# A helical minibinder on the surface of CheW

The binder covers a patch of strands and loops on the chemotaxis protein CheW from Nitrospirota, where a greasy stretch lies beside several acidic side chains. It is a 76-residue minibinder with three helices.

Target sequence: MDKTETASKSDSLLAEVKSLRGRRQIVDVEEKTVKLVIFSLDDNMFAFYGDFIKEILQSLKVFFVPGCPDFIVGVINIRGDIESVLDIRGFLGCAPKNYGTDITLQKNNRIVIGQTDDFKSGIVVDSVVDVLDVSVHSIKASTAAISGALKDFAIGEFLYSDKNVIILDFNKIPDKL

Starting binder: NDEDEKKEIYRKIIEQIEKLIEIMEKRDQKDSEIRFLERKARIILMILKANPGEFPPDIIEAIKKLIKKVEEYLKK

Computed backbone of the complex, before any changes:
Amino acid sequence: MDKTETASKSDSLLAEVKSLRGRRQIVDVEEKTVKLVIFSLDDNMFAFYGDFIKEILQSLKVFFVPGCPDFIVGVINIRGDIESVLDIRGFLGCAPKNYGTDITLQKNNRIVIGQTDDFKSGIVVDSVVDVLDVSVHSIKASTAAISGALKDFAIGEFLYSDKNVIILDFNKIPDKL
Amino acid sequence: NDEDEKKEIYRKIIEQIEKLIEIMEKRDQKDSEIRFLERKARIILMILKANPGEFPPDIIEAIKKLIKKVEEYLKK
Repeated sequence: MDKTETASKSDSLLAEVKSLRGRRQIVDVEEKTVKLVIFSLDDNMFAFYGDFIKEILQSLKVFFVPGCPDFIVGVINIRGDIESVLDIRGFLGCAPKNYGTDITLQKNNRIVIGQTDDFKSGIVVDSVVDVLDVSVHSIKASTAAISGALKDFAIGEFLYSDKNVIILDFNKIPDKL
Repeated sequence: NDEDEKKEIYRKIIEQIEKLIEIMEKRDQKDSEIRFLERKARIILMILKANPGEFPPDIIEAIKKLIKKVEEYLKK
């Protein structure tokens, strides 16, 4: 194998090294990983894949707007841009939470900013439990025990310190709006 | 104070959504960027319509005008 030989520019050599990763019998095995952002809602643990999460915010004042549907908490100002803040408990079959008029008073709350090609919003969570890379093989398919509204969102399960984490599909959130 | 912050939030909403509508009106096809902008406008529309009596008095007419403009665009 010719990893160190370069007959061309350094970019070409880098491309060759990357292409050889999975094709040799005797290579360093690189376990495929995916990032999870694990968070809590009430007594349950959930996650989003990290590729959808742009930032995790704390100590930001949420401007509560009364009269919205119960999944809309209000808005926040992120460096001049106004972003919605959602409570997804109802989408998951849980009771919505009354956050009052100023969510920044709850010190453990975090706002997880998620984004896809065609949607962006903040999701208020009770806490962020962990952000970690896990083996894709440690994620199993959602079980039949997941029922009701949660079944629409669950795309996998992961065992975190002996507690089950339900991985949610961020792409499904706009469908419930 | 809280009233000044609320006014500033609504002013930023007006500015932001007016810019989004301008962008969307100039595009002929609905790609992921247009869907992104339309979804943001729909959520903000829900927020603006939820309690119109709570708007700051000196910008309430600008907000009402924005609501009508967004509704008209989204019907297309």

At the start, binder helix 1 lies against target F63 and I82, while helix 2 runs from target D117 and D118 to the hydrophobic area around V65, C68 and I72. Every structure and binding outcome here comes from computation, with nothing measured. Each variant is built on the best design so far, called the reference, and compared with it.

## The acidic loop and the ends of helix 2

Binder S32 rests against target D117, and binder R35 forms a salt bridge with target D118. Are S to N at position 32 and R to K at position 35 predicted to weaken or strengthen binding? Together they weaken it in the model. N32 still meets D117 and K35 keeps the bridge, so the contacts do not explain the loss.

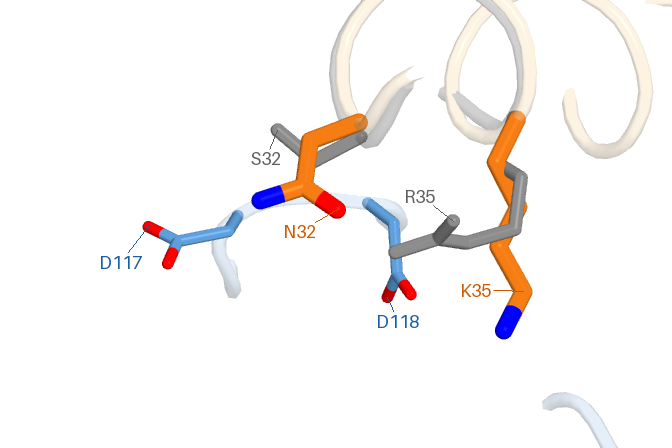
S to N at 32 and R to K at 35 beside target D117 and D118, with old side chains gray, new ones orange and target residues blue. These views use one predicted model apiece and draw its polar contacts as dashes; some don't hold up in repeat predictions, and the text doesn't count them.

Binder G53, in the loop after helix 2, has no lasting contact with the target. How should G to K at position 53 compare with the reference? Binding is likely improved, and this variant becomes the reference. K53 makes no lasting contact either, so any benefit may be indirect, perhaps through the shape of the loop.

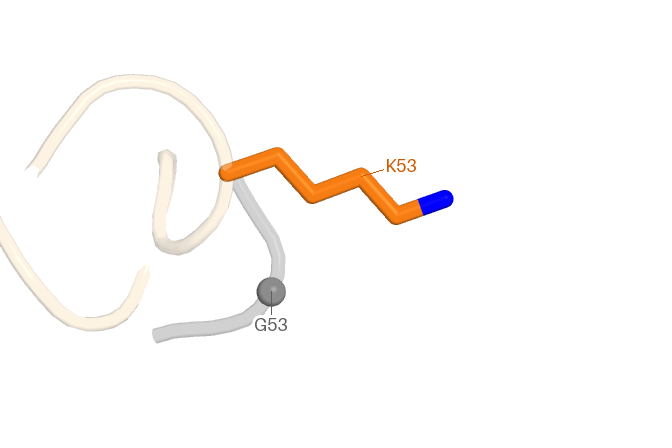
G to K at 53, with the old binder overlaid on the new pose and no target residue near enough to draw.

Binder R35 both leans on target D118 and pairs with its charge. Would R to A at position 35 strengthen the predicted grip? No, it weakens it greatly. Alanine only grazes D118, and may be too short to cover this edge of the interface.

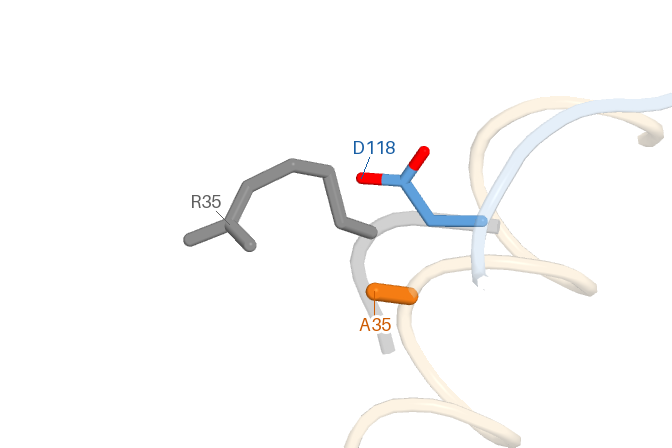
R to A at 35 beside target D118.

## Helix 1 and the neighboring contacts

Binder I9 in helix 1 sits against target F63, and the loop residue N51 brushes target V65 and P66. What do I to R at position 9 and N to I at position 51 do to modelled binding? They weaken it. R9 still meets F63, and I51 only skims V65. Binder I13 gains target F63 and V75, and binder I47 gains V65, but binder K12, I13 and Q16 lose interactions with target I82. That shift may be the cost, though neither mutation is tested alone.

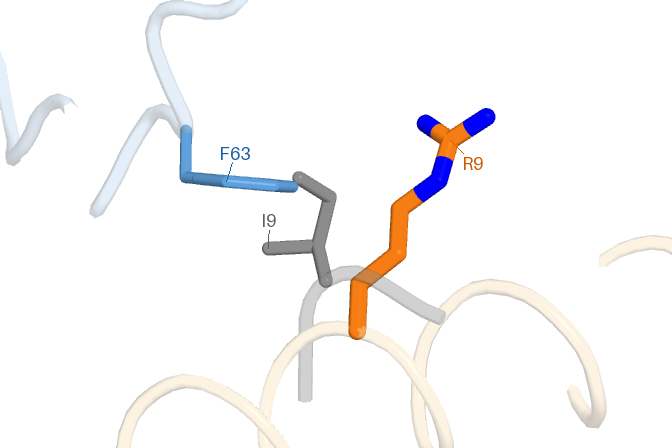
I to R at 9 near target F63, with the old binder overlaid on the new pose.

Back on helix 2, R35 still bridges to target D118. Is R to T at position 35 expected to weaken or strengthen binding? Neither; the prediction is about level, and the reference stays. Threonine nestles against D118 without a bridge, while binder R39 gains a hydrogen bond to that residue's backbone and binder I47 gains target V65 and I72. Given the alanine result, contact with D118 seems to matter more here than charge.

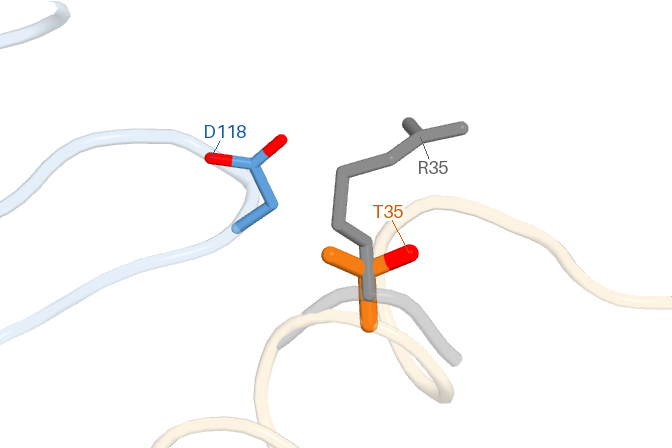
R to T at 35 beside target D118.

Binder Q16 in helix 1 touches target I82 and hydrogen-bonds to its backbone. How is Q to E at position 16 expected to fare? Binding is likely impaired. Glutamate lacks the amide that donates a hydrogen bond, and it puts a negative charge near target D81. Both plausibly hurt. Along helix 2, I47 gains hydrophobic contacts while I43 and M46 lose some.

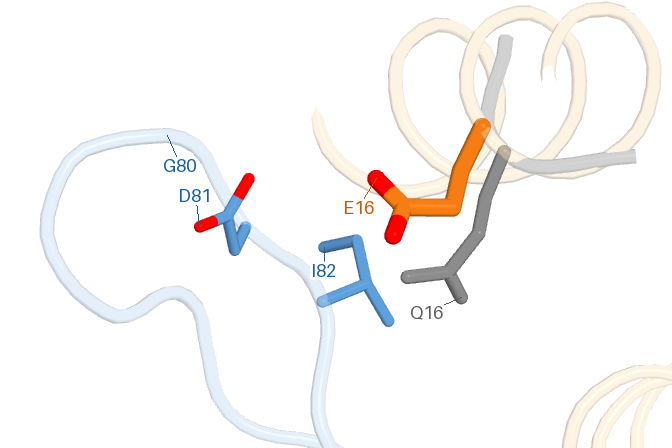
Q to E at 16 near target G80, D81 and I82.

Earlier in helix 1, E5 forms a salt bridge with target K61, and I9 touches target F63. Would E to S at position 5 and I to T at position 9 tighten the predicted grip? Yes, the pair strengthens it in the model, and both mutations join K53 in the reference. Neither new residue keeps a regular target contact. Binder I47 gains target C68, while binder I13 loses I82 and binder I43 loses F119. These changes offer no clear explanation, but the old contacts at 5 and 9 appear dispensable.

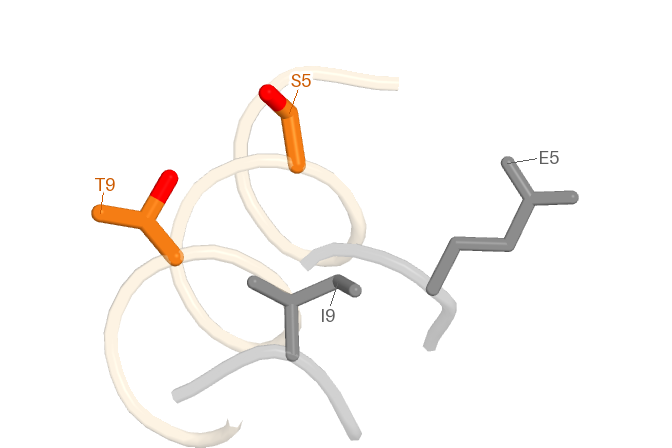
I to T at 9 and E to S at 5, with the old binder overlaid on the new pose and no target residue near enough to draw.

## The faces of helices 2 and 3

Binder R39 binds target D118 through a salt bridge and a backbone hydrogen bond, and lies against target F119 and P174. Binder I63, in helix 3, touches target I82. What do R to M at position 39 and I to F at position 63 do to predicted binding? They weaken it sharply. M39 reaches target F119 and L177 but gives up D118 and P174, binder F63 loses hold of the target, and binder S32 leaves D117. Either mutation could be responsible.

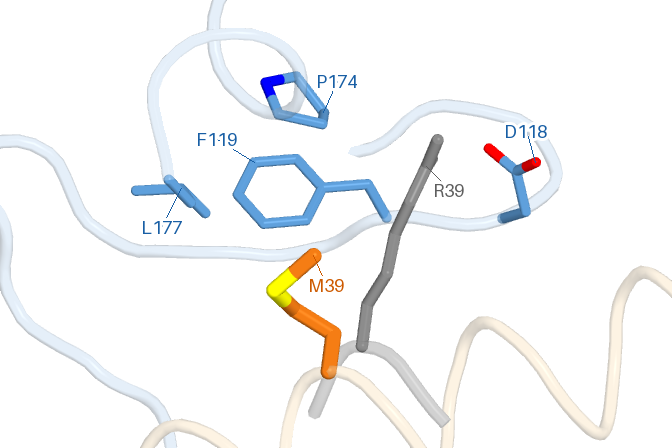
R to M at 39 among target D118, F119, P174 and L177.

Binder I47 fits among target V65, C68, I72 and V75, and binder A62 touches target I82. Do I to F at position 47 and A to Y at position 62 weaken or strengthen modelled binding? They weaken it severely. F47 retains only V75, and Y62 finds no stable partner. The rings may be too bulky for these spots, though their effects cannot be separated.

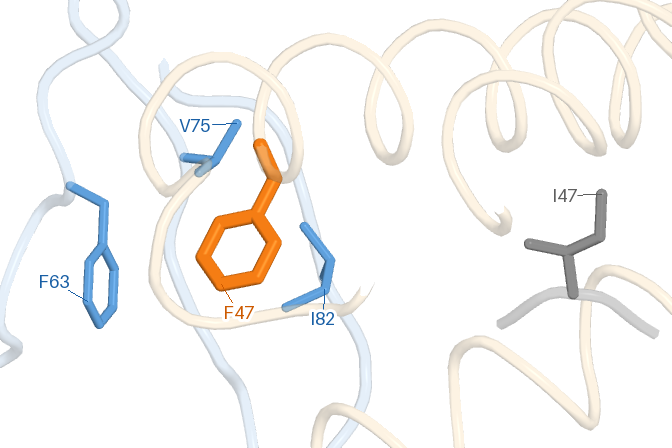
I to F at 47 near target F63, V75 and I82, with the old binder overlaid on the new pose.

Binder F36 spreads across target D118, F119 and K120, while binder A62 meets target I82. How should F to E at position 36 and A to E at position 62 compare with the reference? Binding is likely much impaired. E36 makes none of the ring's contacts, and E62 sits near the like charge of target D81. Lost packing and repulsion could both contribute.

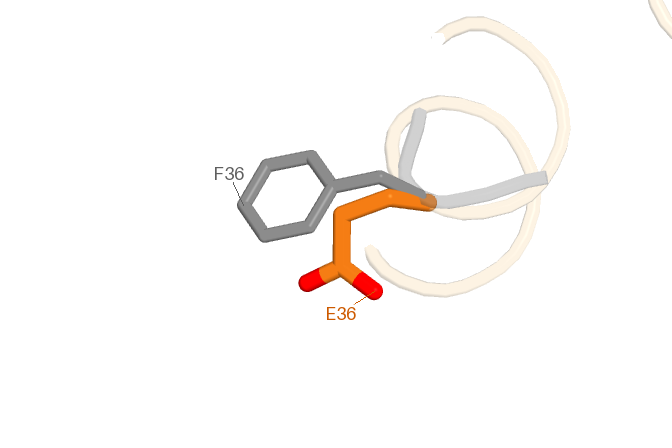
F to E at 36, with the old binder overlaid on the new pose and no target residue near enough to draw.

Binder R39 spans target D118, F119 and P174. Would R to M at position 39, on its own, strengthen the predicted grip? No, it weakens it drastically. The model cannot place this variant reliably, so its contacts are unknown. Methionine thus appears harmful even without the mutation at 63.

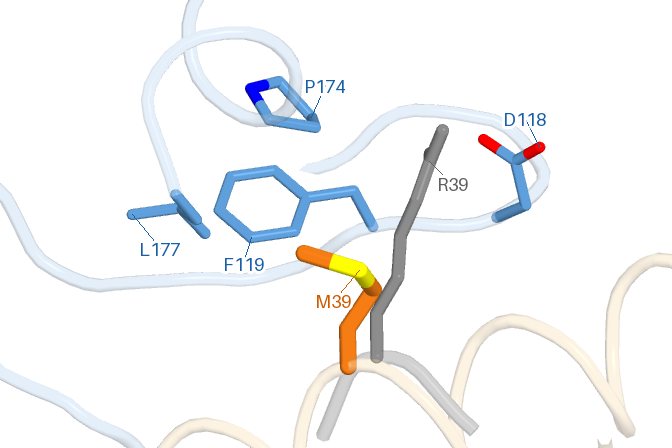
R to M at 39 with target D118, F119, P174 and L177.

Starting again from R39 and those same partners, what does R to L at position 39 do to predicted binding? Nothing notable; it holds steady, and the reference keeps arginine. Leucine drops both polar links to target D118 but stays against F119 and P174. The salt bridge therefore seems optional when that packing survives. Why methionine cannot do the same is unclear, though leucine's branched, less flexible shape may help.

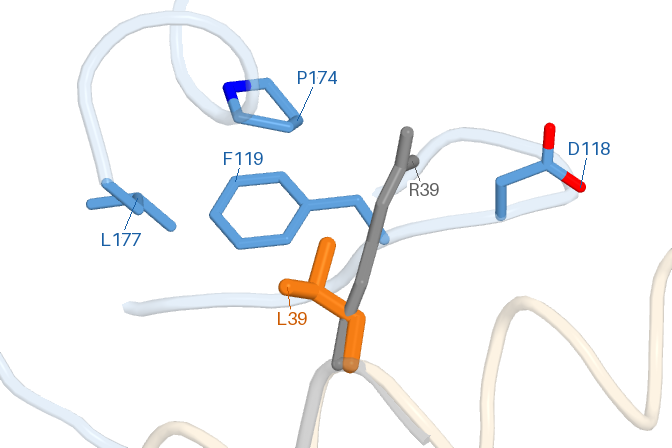
R to L at 39 with target D118, F119, P174 and L177.

Binder M46 covers target P69 and I72, next to binder I47 on target V65, C68, I72 and V75. Are M to K at position 46 and I to V at position 47 predicted to weaken or strengthen binding? The model has them weakening it greatly. K46 keeps both partners and adds target F71, and binder I13 regains target I82, but V47 holds only V65. An underfilled patch and a charge on greasy surface are both plausible causes.

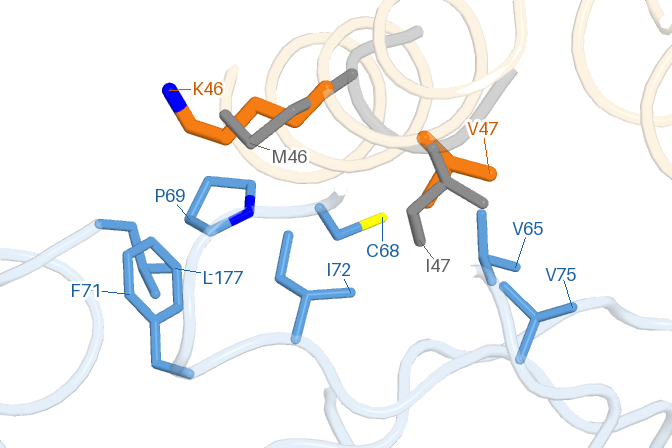
M to K at 46 and I to V at 47 against target V65, C68, P69, F71, I72, V75 and L177.

Binder K40 hydrogen-bonds to the backbone of target I82 and forms a salt bridge with target E83, and binder A62 also touches I82. How are K to N at position 40 and A to W at position 62 expected to fare? Binding is likely far weaker. W62 meets target V75 and I82, but the shorter N40 loses both polar links, and binder F36 slips off target K120. The added hydrophobic contact apparently cannot compensate, and tryptophan's bulk may itself be a burden.

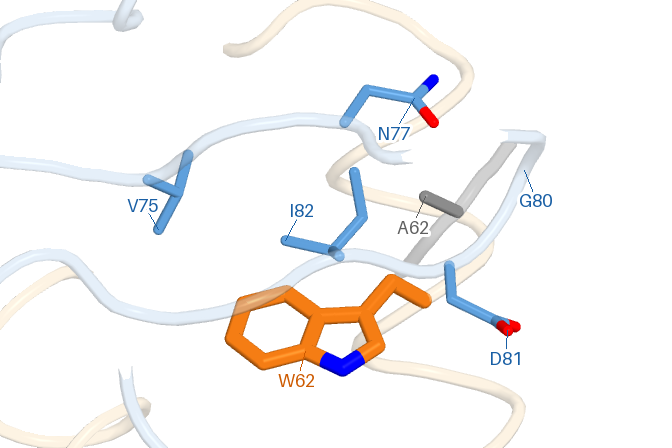
A to W at 62 near target V75, N77, G80, D81 and I82.

Binder R39 offers its positive charge to target D118 and its stem to target F119 and P174. Would R to E at position 39 strengthen the predicted grip? No, it weakens it heavily, and no trustworthy bound arrangement emerges. Glutamate would presumably repel D118 while lacking the greasy surface that leucine supplies.

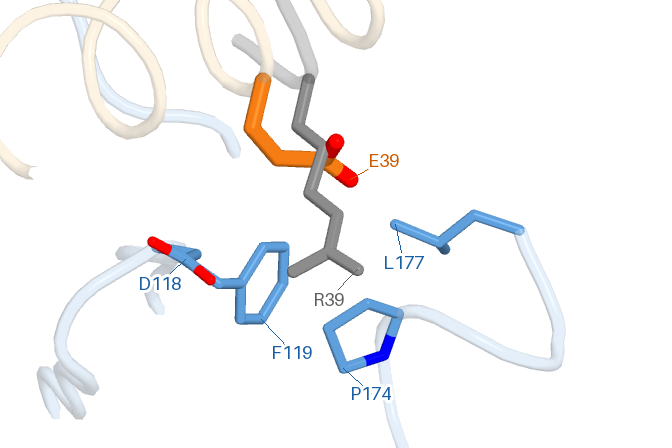
R to E at 39 with target D118, F119, P174 and L177.

Binder F36 lies over target D118, F119 and K120, and binder I59 in helix 3 contacts target V75, I76, N77 and I82. What do F to Y at position 36 and I to Y at position 59 do to modelled binding? They weaken it. Y36 keeps D118 and F119 but loses K120, and Y59 keeps none of isoleucine's contacts. Binder I47 also loses target C68, though binder I13 regains I82. The larger contact loss is at 59, which suggests a poor fit there without isolating it.

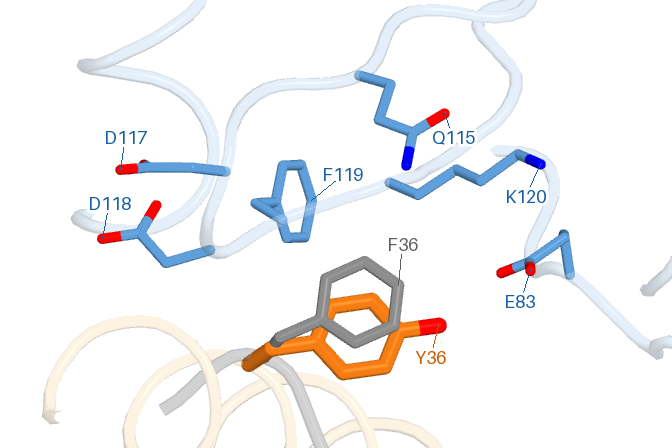
F to Y at 36 near target E83, Q115, D117, D118, F119 and K120.

## The whole interface

The best design carries E to S at position 5, I to T at position 9 and G to K at position 53. It is predicted to bind better than the start, with a confidently modelled interface formed by helix 2, the following loop and helix 3.

Final binder: NDEDSKKETYRKIIEQIEKLIEIMEKRDQKDSEIRFLERKARIILMILKANPKEFPPDIIEAIKKLIKKVEEYLKK

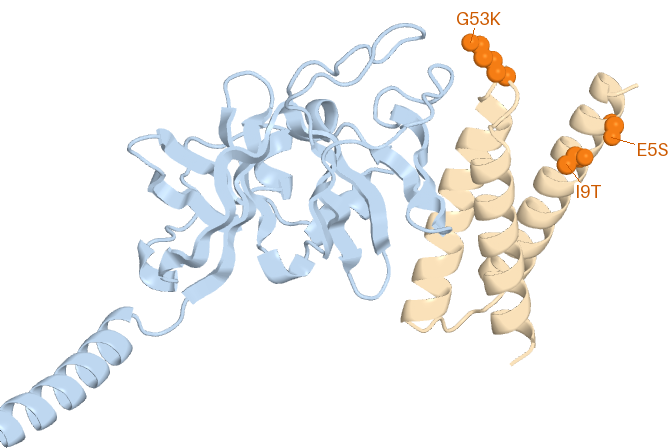
The final complex, with the target pale blue, the binder pale orange and side chains that differ from the start as orange spheres.

Near target D118 and F119, the predictions favor phenylalanine at binder position 36, arginine or threonine at 35, and arginine or leucine at 39. Packing seems to count for more than salt bridges at those last two positions, yet alanine at 35 and methionine or glutamate at 39 fare very poorly.

Across the hydrophobic patch and target I82, the predictions favor keeping binder M46, I47, I59 and I63, a small A62, and K40 to reach target E83. That advice rests on paired mutations, so each position's share is uncertain. Small polar residues suit binder positions 5 and 9 together, and lysine suits 53, all without steady target contact. The models argue against acidic side chains near target D81 or D118, and against aromatic rings in place of the binder's aliphatic contacts.